# Substitutions in a minibinder against BarA

The target is the bacterial signal transduction histidine-protein kinase BarA.

Target sequence: MSDLTSAKPRLLVVEDDYENQKFLQIFLRRKFDLEICDSAETFYEKLNKSKFDIILMDISLRGKKDGLQLTREIRQTGEYKDLPVVGLSAHAFQKDKDNAYNAGVDVFLTKPVQNDVLMNTLVKTLEEKSGIQA

Starting binder sequence: SEDKAGFPREEFIDTLVKYLRKMPDQIDWIIENLPLSEETQRELLEALRRRGVRRAAERLRELMGQ

Co-folded model of the target and the binder:
């Protein structure tokens, strides 16, 4: 019905560093409607209230549950089982990459990441996993 | 979106300066991909100089044609 309206895909950013939240908001809004959360609790609050097309997950999220645990949990939830997840990590050892993919992360990126690489990865992942053009 | 991420202008400049302190080589991408007015570019340049982000400031000056 509303195919005539151009709407940006909905991106949920999970990031607990306020300065990083601001960077991502400035850089990614050209292609995405962003919502940001900073904890496991706020992550599920956002998911319950809105539908998202893709997640950018800071794997090193502080608190009781890190980003890998959140990813494992949504992969076990039928509603979110196929929701694309791009993981960001300050840790680049092969073990960290293996753990991320085993948890169900679709693409693993290490910090620091250039803005064009981050944007292109999100756009490509969304298209490949969901067929959505951004 | 209909607006610029909801940041006041001063906070927008401050965020760019903090980012460029960490990643000064990204100044080229920023100028090419963010729609910054000439006024905003001059404010950014002044802020980079004032806060000692010299590599990014020098590169921005070059990109502005000076």
């Amino acid at each position: 019905m509303s195919d005539l309206t151009s709407a940006k895909p909905r991106l949920l950013v999970v990031e607990d560093d306020y300065e990083n939240q601001k960077f991502l908001q400035i850089f990614l809004r050209r292609k995405f409607d962003l919502e940001i959360c900073d904890s496991a609790e706020t992550f599920y609050e956002k998911l319950n209230k809105s539908k998202f097309d893709i997640i950018l997950m800071d794997i090193s999220l502080r608190g009781k549950k890190d980003g890998l645990q959140l990813t494992r949990e949504i992969r076990q939830t039928g509603e979110y089982k196929d929701l694309p997840v791009v993981g960001l990590s300050a840790h680049a050892f092969q073990k960290d990459k293996d753990n991320a993919y085993n948890a169900g992360v679709d693409v693993f990126l290490t910090k620091p990441v250039q803005n064009d690489v981050l944007m292109n990865t999100l756009v490509k992942t969304l298209e490949e996993k969901s067929g959505i053009q951004a | 979106s209909e607006d610029k991420a909801g940041f006041p202008r001063e906070e927008f400049i401050d965020t760019l300066v903090k980012y460029l302190r960490k990643m000064p080589d990204q100044i080229d991408w920023i100028i090419e991909n963010l729609p910054l007015s000439e006024e905003t570019q001059r404010e950014l340049l002044e802020a980079l100089r004032r806060r000692g982000v010299r590599r990014a400031a020098e590169r921005l000056r070059e990109l502005m044609g000076q």

None of these binders has been made or assayed, so every structure and every effect on binding is a prediction.

(1) The first mutant has isoleucine in place of Thr15 and glutamine in place of Asn33, and it is predicted to improve binding. In the binder's first helix, Ile15 lies against target Lys22, Phe23 and Ile26 as threonine does, but offers this largely nonpolar patch more hydrocarbon. In the second helix, Gln33 hydrogen-bonds to target Arg30, which the shorter asparagine only grazes. Either substitution could account for the gain, which comes despite a lost contact between binder Met23 and target Pro112. This mutant becomes the baseline.

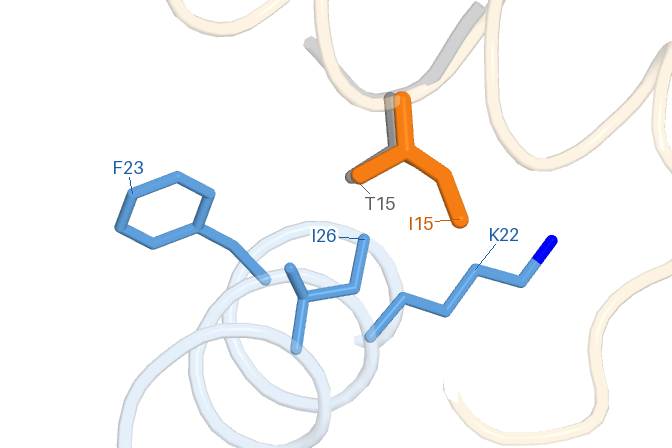
Isoleucine in place of Thr15, with the old side chain in gray, the new one in orange, and target Lys22, Phe23 and Ile26 in blue. Throughout, dashed lines are the polar contacts of just the one model drawn; some don't hold up in repeat predictions, and the text doesn't count them.

(2) Leucine in place of Asp3 is predicted to impair binding severely. The aspartate, in the binder's N-terminal loop, forms a salt bridge with target Arg29. Leucine is similar in size but has no charge to pair with the arginine, which may be why the mutant cannot be placed reliably on the target. Asp3 stays.

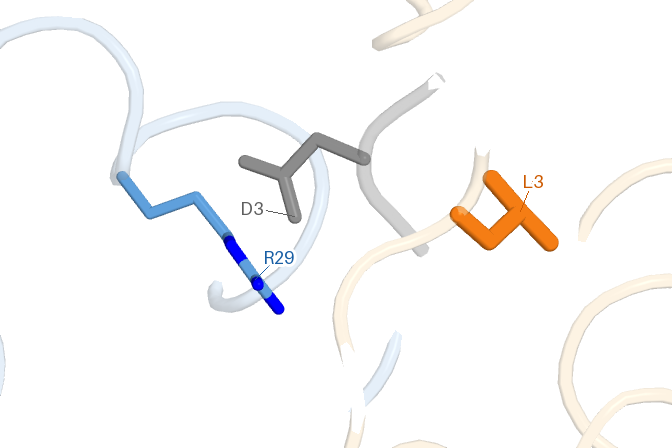
Leucine in place of Asp3, shown with target Arg29.

(3) Alanine in place of Ile15 is predicted to be highly damaging. Isoleucine spans target Lys22, Phe23 and Ile26, and a lone methyl group probably leaves much of that surface uncovered. No dependable model of the complex emerges, and the baseline keeps isoleucine.

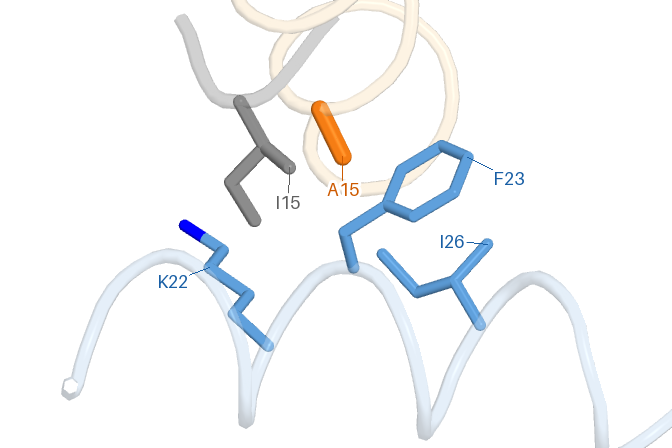
Alanine in place of Ile15, with target Lys22, Phe23 and Ile26.

(4) With asparagine in place of Glu11, the prediction is for greatly impaired binding. The glutamate reaches from the first helix to make a salt bridge with target Lys22, whereas the mutant's binding mode is uncertain. Asparagine is both neutral and shorter, so the loss could reflect charge, reach or both. Glu11 is retained.

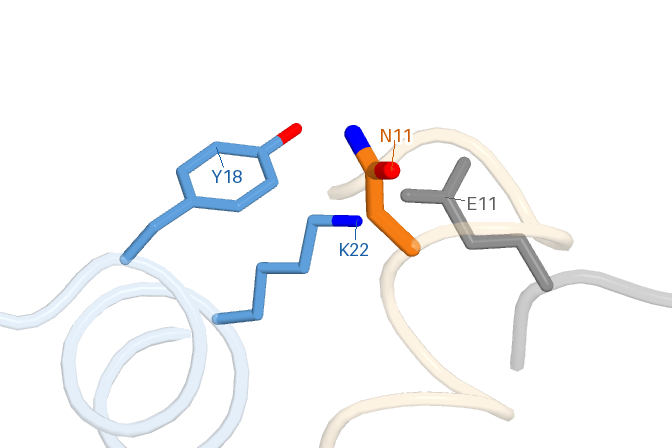
Asparagine in place of Glu11, with the mutant laid onto the earlier design's pose beside target Tyr18 and Lys22.

(5) Asparagine in place of Ala5 is predicted to impair binding. The loop alanine nestles against target Ile26 and Arg29, while asparagine only brushes target Gln25 and Arg29. A larger, polar group seems to fit poorly where a methyl sits well, and added packing between binder Glu11 and target Lys22 does not compensate. The substitution is dropped.

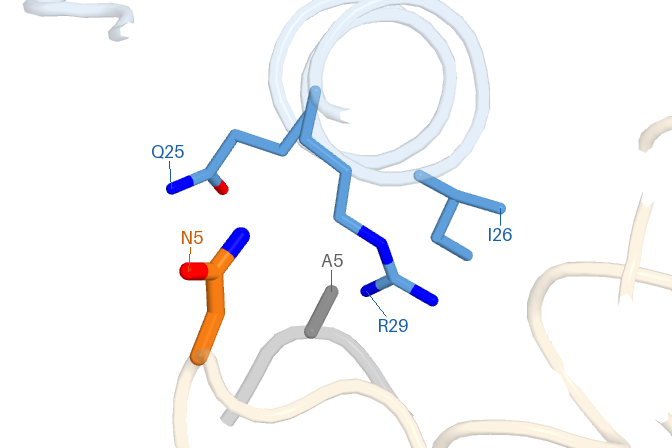
Asparagine in place of Ala5, with target Gln25, Ile26 and Arg29.

(6) Arginine in place of Gln33 is predicted to be very damaging. Glutamine hydrogen-bonds to target Arg30, and the substitution would bring a second positive charge up to that partner. Repulsion is a plausible reason why the mutant finds no convincing position on the target. The baseline stands.

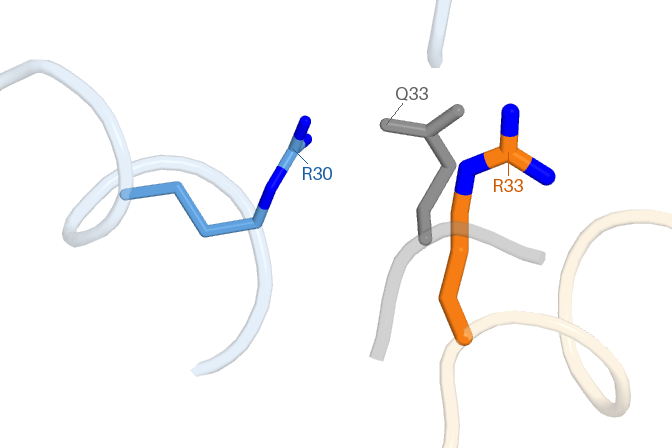
Arginine in place of Gln33, with the mutant superposed on the earlier design's pose and target Arg30 drawn.

(7) This mutant combines glutamate in place of Asp3 with valine in place of Phe7, and the pair is predicted to impair binding sharply. In the baseline's loop, Asp3 pairs with target Arg29 and the Phe7 ring covers target Lys22, Gln25 and Ile26. The mutant's contacts cannot be assigned with confidence. Valine may be too small to replace the ring, or glutamate may put its charge in the wrong spot, but the two effects cannot be separated. Neither substitution is kept.

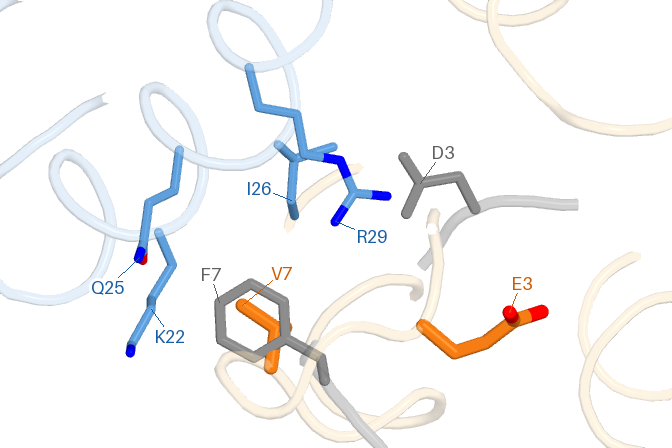
Valine in place of Phe7 and glutamate in place of Asp3, with target Lys22, Gln25, Ile26 and Arg29.

(8) Tyrosine in place of Phe12 is predicted to be advantageous. Either ring rests on target Ile26 from the first helix, and the added hydroxyl shows no hydrogen bond to the target. Elsewhere, binder Met23 regains its contact with target Pro112. That could reflect a small shift in how the binder sits, but the local contacts do not explain the gain. Tyr12 joins the baseline.

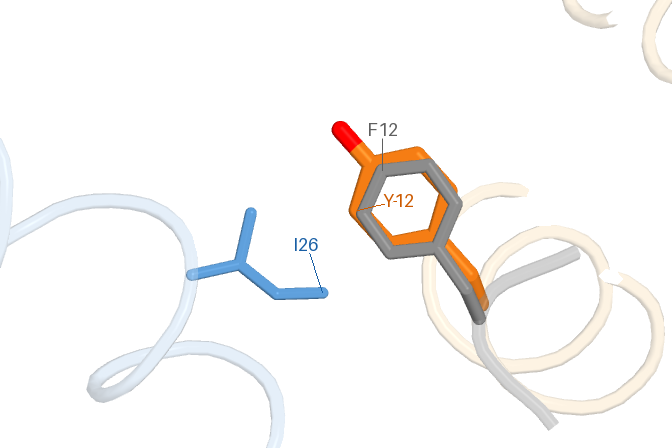
Tyrosine in place of Phe12, beside target Ile26.

(9) Putting isoleucine in place of the binder's Lys22 is predicted to be severely damaging. This lysine, at the end of the first helix, makes only glancing contact with target Glu19 and Asn20, yet the mutant has no well-defined bound arrangement. Losing a positive charge near the glutamate may matter, as may adding a β-branched residue at a helix end, though such light contacts hardly explain so large an effect. Lysine remains.

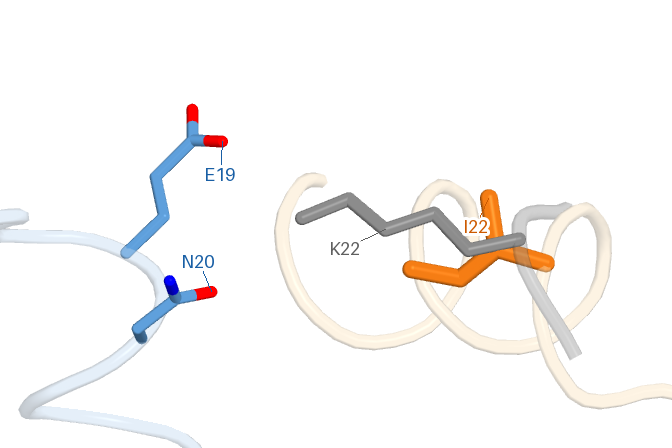
Isoleucine in place of binder Lys22, with target Glu19 and Asn20.

(10) Glutamate in place of Gln33 is predicted to improve binding. Both residues make a backbone hydrogen bond to target Arg30, but glutamine's side-chain hydrogen bond to that arginine now becomes a salt bridge. Since the two side chains have nearly the same shape, the complementary charge is the likely source of the gain. Glu33 is carried forward.

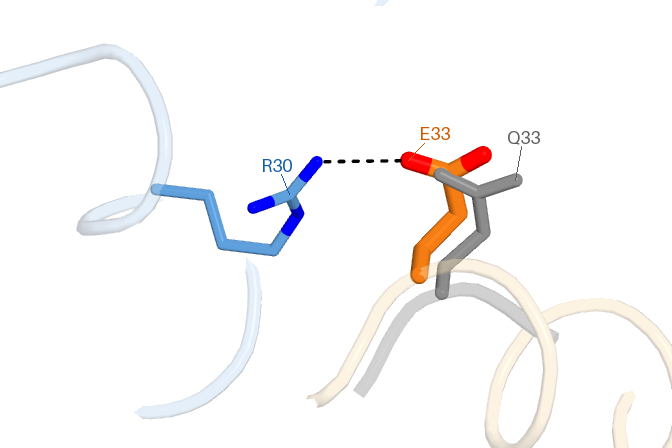
Glutamate in place of Gln33, beside target Arg30.

(11) Glycine in place of Asp25 is predicted to be advantageous. Neither residue has a persistent contact with the target from this position near the start of the second helix, so the interface offers no explanation. Removing a charge or freeing the backbone might act indirectly, but that is conjecture. The baseline takes on Gly25.

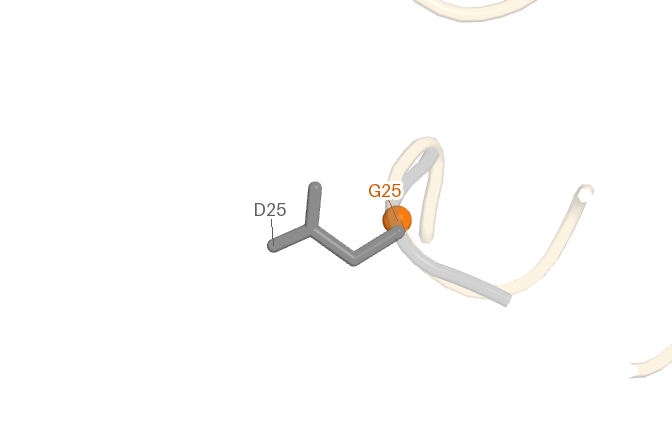
Glycine in place of Asp25, with no target residue near enough to draw.

(12) Together, glutamate in place of Phe7 and tyrosine in place of Ile15 are predicted to impair binding greatly. The original side chains both lie against target Lys22 and Ile26, with Phe7 also meeting target Gln25 and Ile15 meeting target Phe23. Glutamate would bring a charge onto this largely nonpolar surface, and tyrosine may be too bulky for isoleucine's space. Either could explain why the modelled complex is unreliable, and both are discarded.

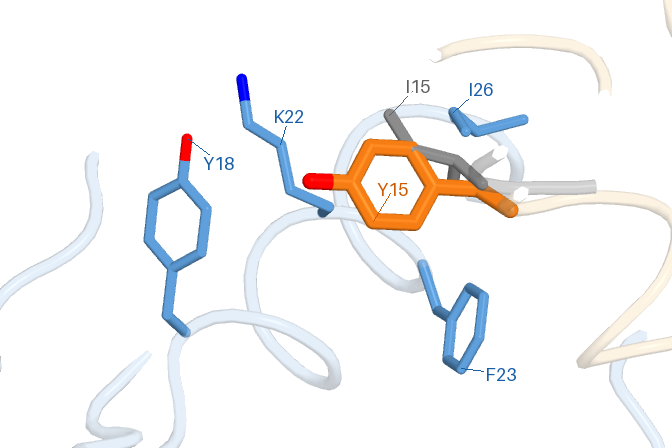
Tyrosine in place of Ile15, with target Tyr18, Lys22, Phe23 and Ile26.

(13) Aspartate in place of Glu33 is predicted to be damaging. The backbone hydrogen bond to target Arg30 survives, but the salt bridge disappears. Aspartate carries the same charge on a side chain one methylene shorter, which suggests that reach matters here as well as charge. Glu33 stays.

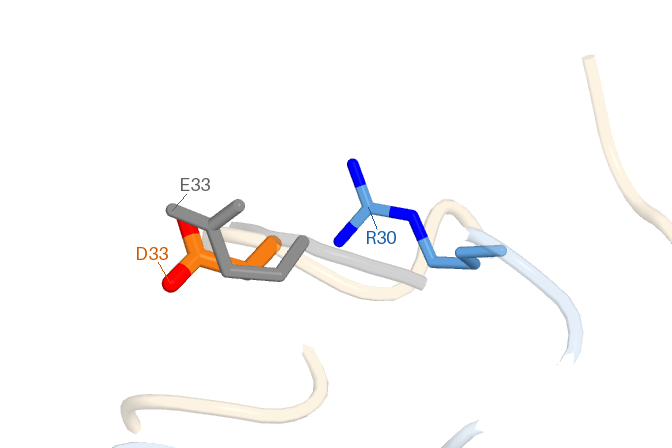
Aspartate in place of Glu33, shown with target Arg30.

(14) For aspartate in place of Tyr12 along with leucine in place of Tyr19, the prediction is a severe impairment of binding. Both tyrosines belong to the first helix, where Tyr12 contacts target Ile26, and Tyr19 lies against target Phe23 and Phe27 while hydrogen-bonding to target Asn115. Aspartate would set a charge beside a hydrophobic residue, and leucine offers neither ring nor hydroxyl. The mutant cannot be positioned with any certainty, and neither substitution can be singled out. Both tyrosines are retained.

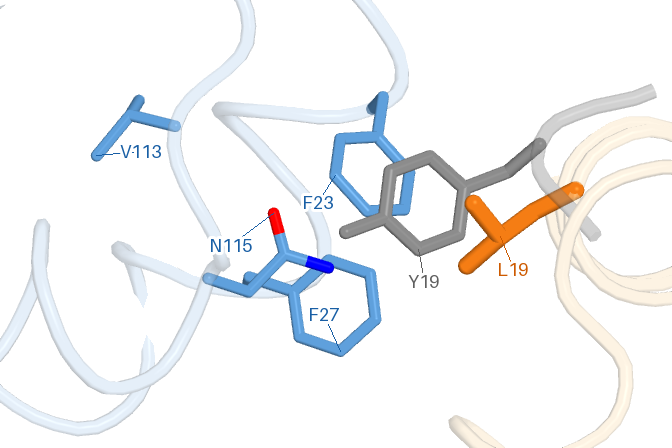
Leucine in place of Tyr19, with target Phe23, Phe27, Val113 and Asn115.

(15) Tyrosine in place of Asp3 is predicted to be highly damaging. Aspartate both leans on target Arg29 and forms a salt bridge with it, while tyrosine makes no lasting target contact. Binder Ala5 also trades its packing against that arginine for a backbone hydrogen bond. Taken with the leucine mutant, this suggests that the aspartate's charge helps anchor the loop and that bulk cannot stand in for it. The baseline is unchanged.

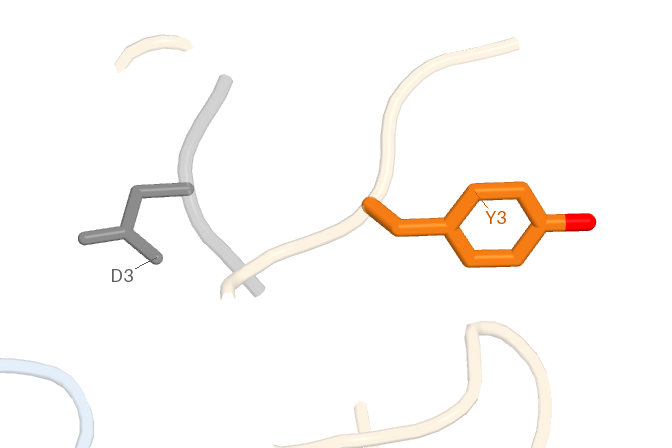
Tyrosine in place of Asp3, with the old binder laid onto the new pose and no target residue close enough to draw.

(16) Valine in place of Leu16 is predicted to impair binding strongly. Leucine extends from the first helix to target Phe27, whereas valine loses that contact and merely skims target Ile26. Binder Lys18 also stops packing against target Phe23. The shorter, β-branched side chain probably loosens the fit of this helix, although it is still hydrophobic. Leu16 is kept.

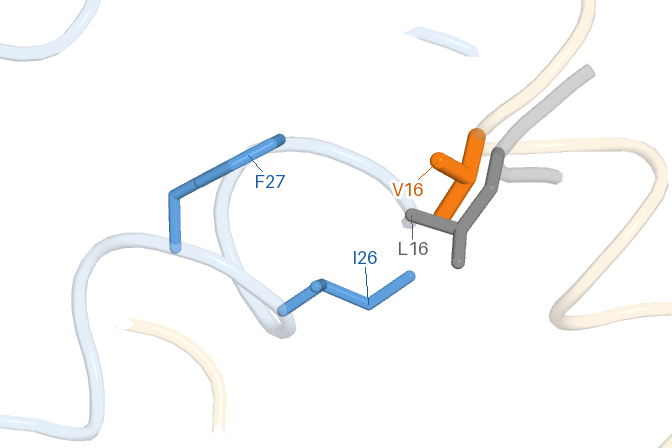
Valine in place of Leu16, with target Ile26 and Phe27.

The best design overall is mutant 11, which differs from the starting binder in carrying Tyr12, Ile15, Gly25 and Glu33. Together these substitutions are predicted to improve binding greatly, and the interface is modelled with confidence.

Final binder sequence: SEDKAGFPREEYIDILVKYLRKMPGQIDWIIEELPLSEETQRELLEALRRRGVRRAAERLRELMGQ

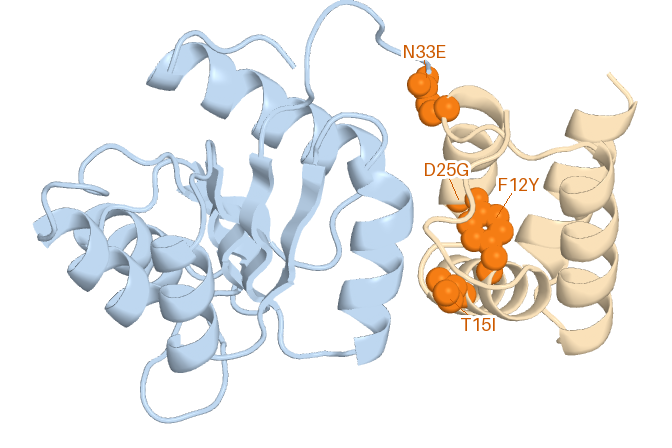
The whole final complex, with the target in pale blue, the binder in pale orange and the side chains that differ from the start as orange spheres.

The predictions favor a binder that covers target Phe23, Ile26 and Phe27 with closely fitting hydrophobic side chains. Here that means a small alanine at binder position 5, aromatic rings at 7, 12 and 19, isoleucine at 15 and leucine at 16, with tyrosine preferred over phenylalanine at 12. The case for Phe7 and Tyr19 rests on their contacts and on double mutants. Binder Trp29, Ile30 and Leu34 extend the cover over target Phe27, and binder Met23 and Gln26 engage the target between Pro112 and Asn115, though none of these is varied.

Around that core, the predictions favor complementary charges of suitable length: binder Asp3 for target Arg29, Glu11 for target Lys22, Glu33 for target Arg30, and binder Lys18 and Lys22 for target Glu19. Glycine is favored at binder position 25 for reasons the contacts leave open. The predictions argue against shrinking the core side chains, putting polar groups on the nonpolar patch, neutralizing or shortening a salt-bridge partner, and facing target Arg30 with another positive charge.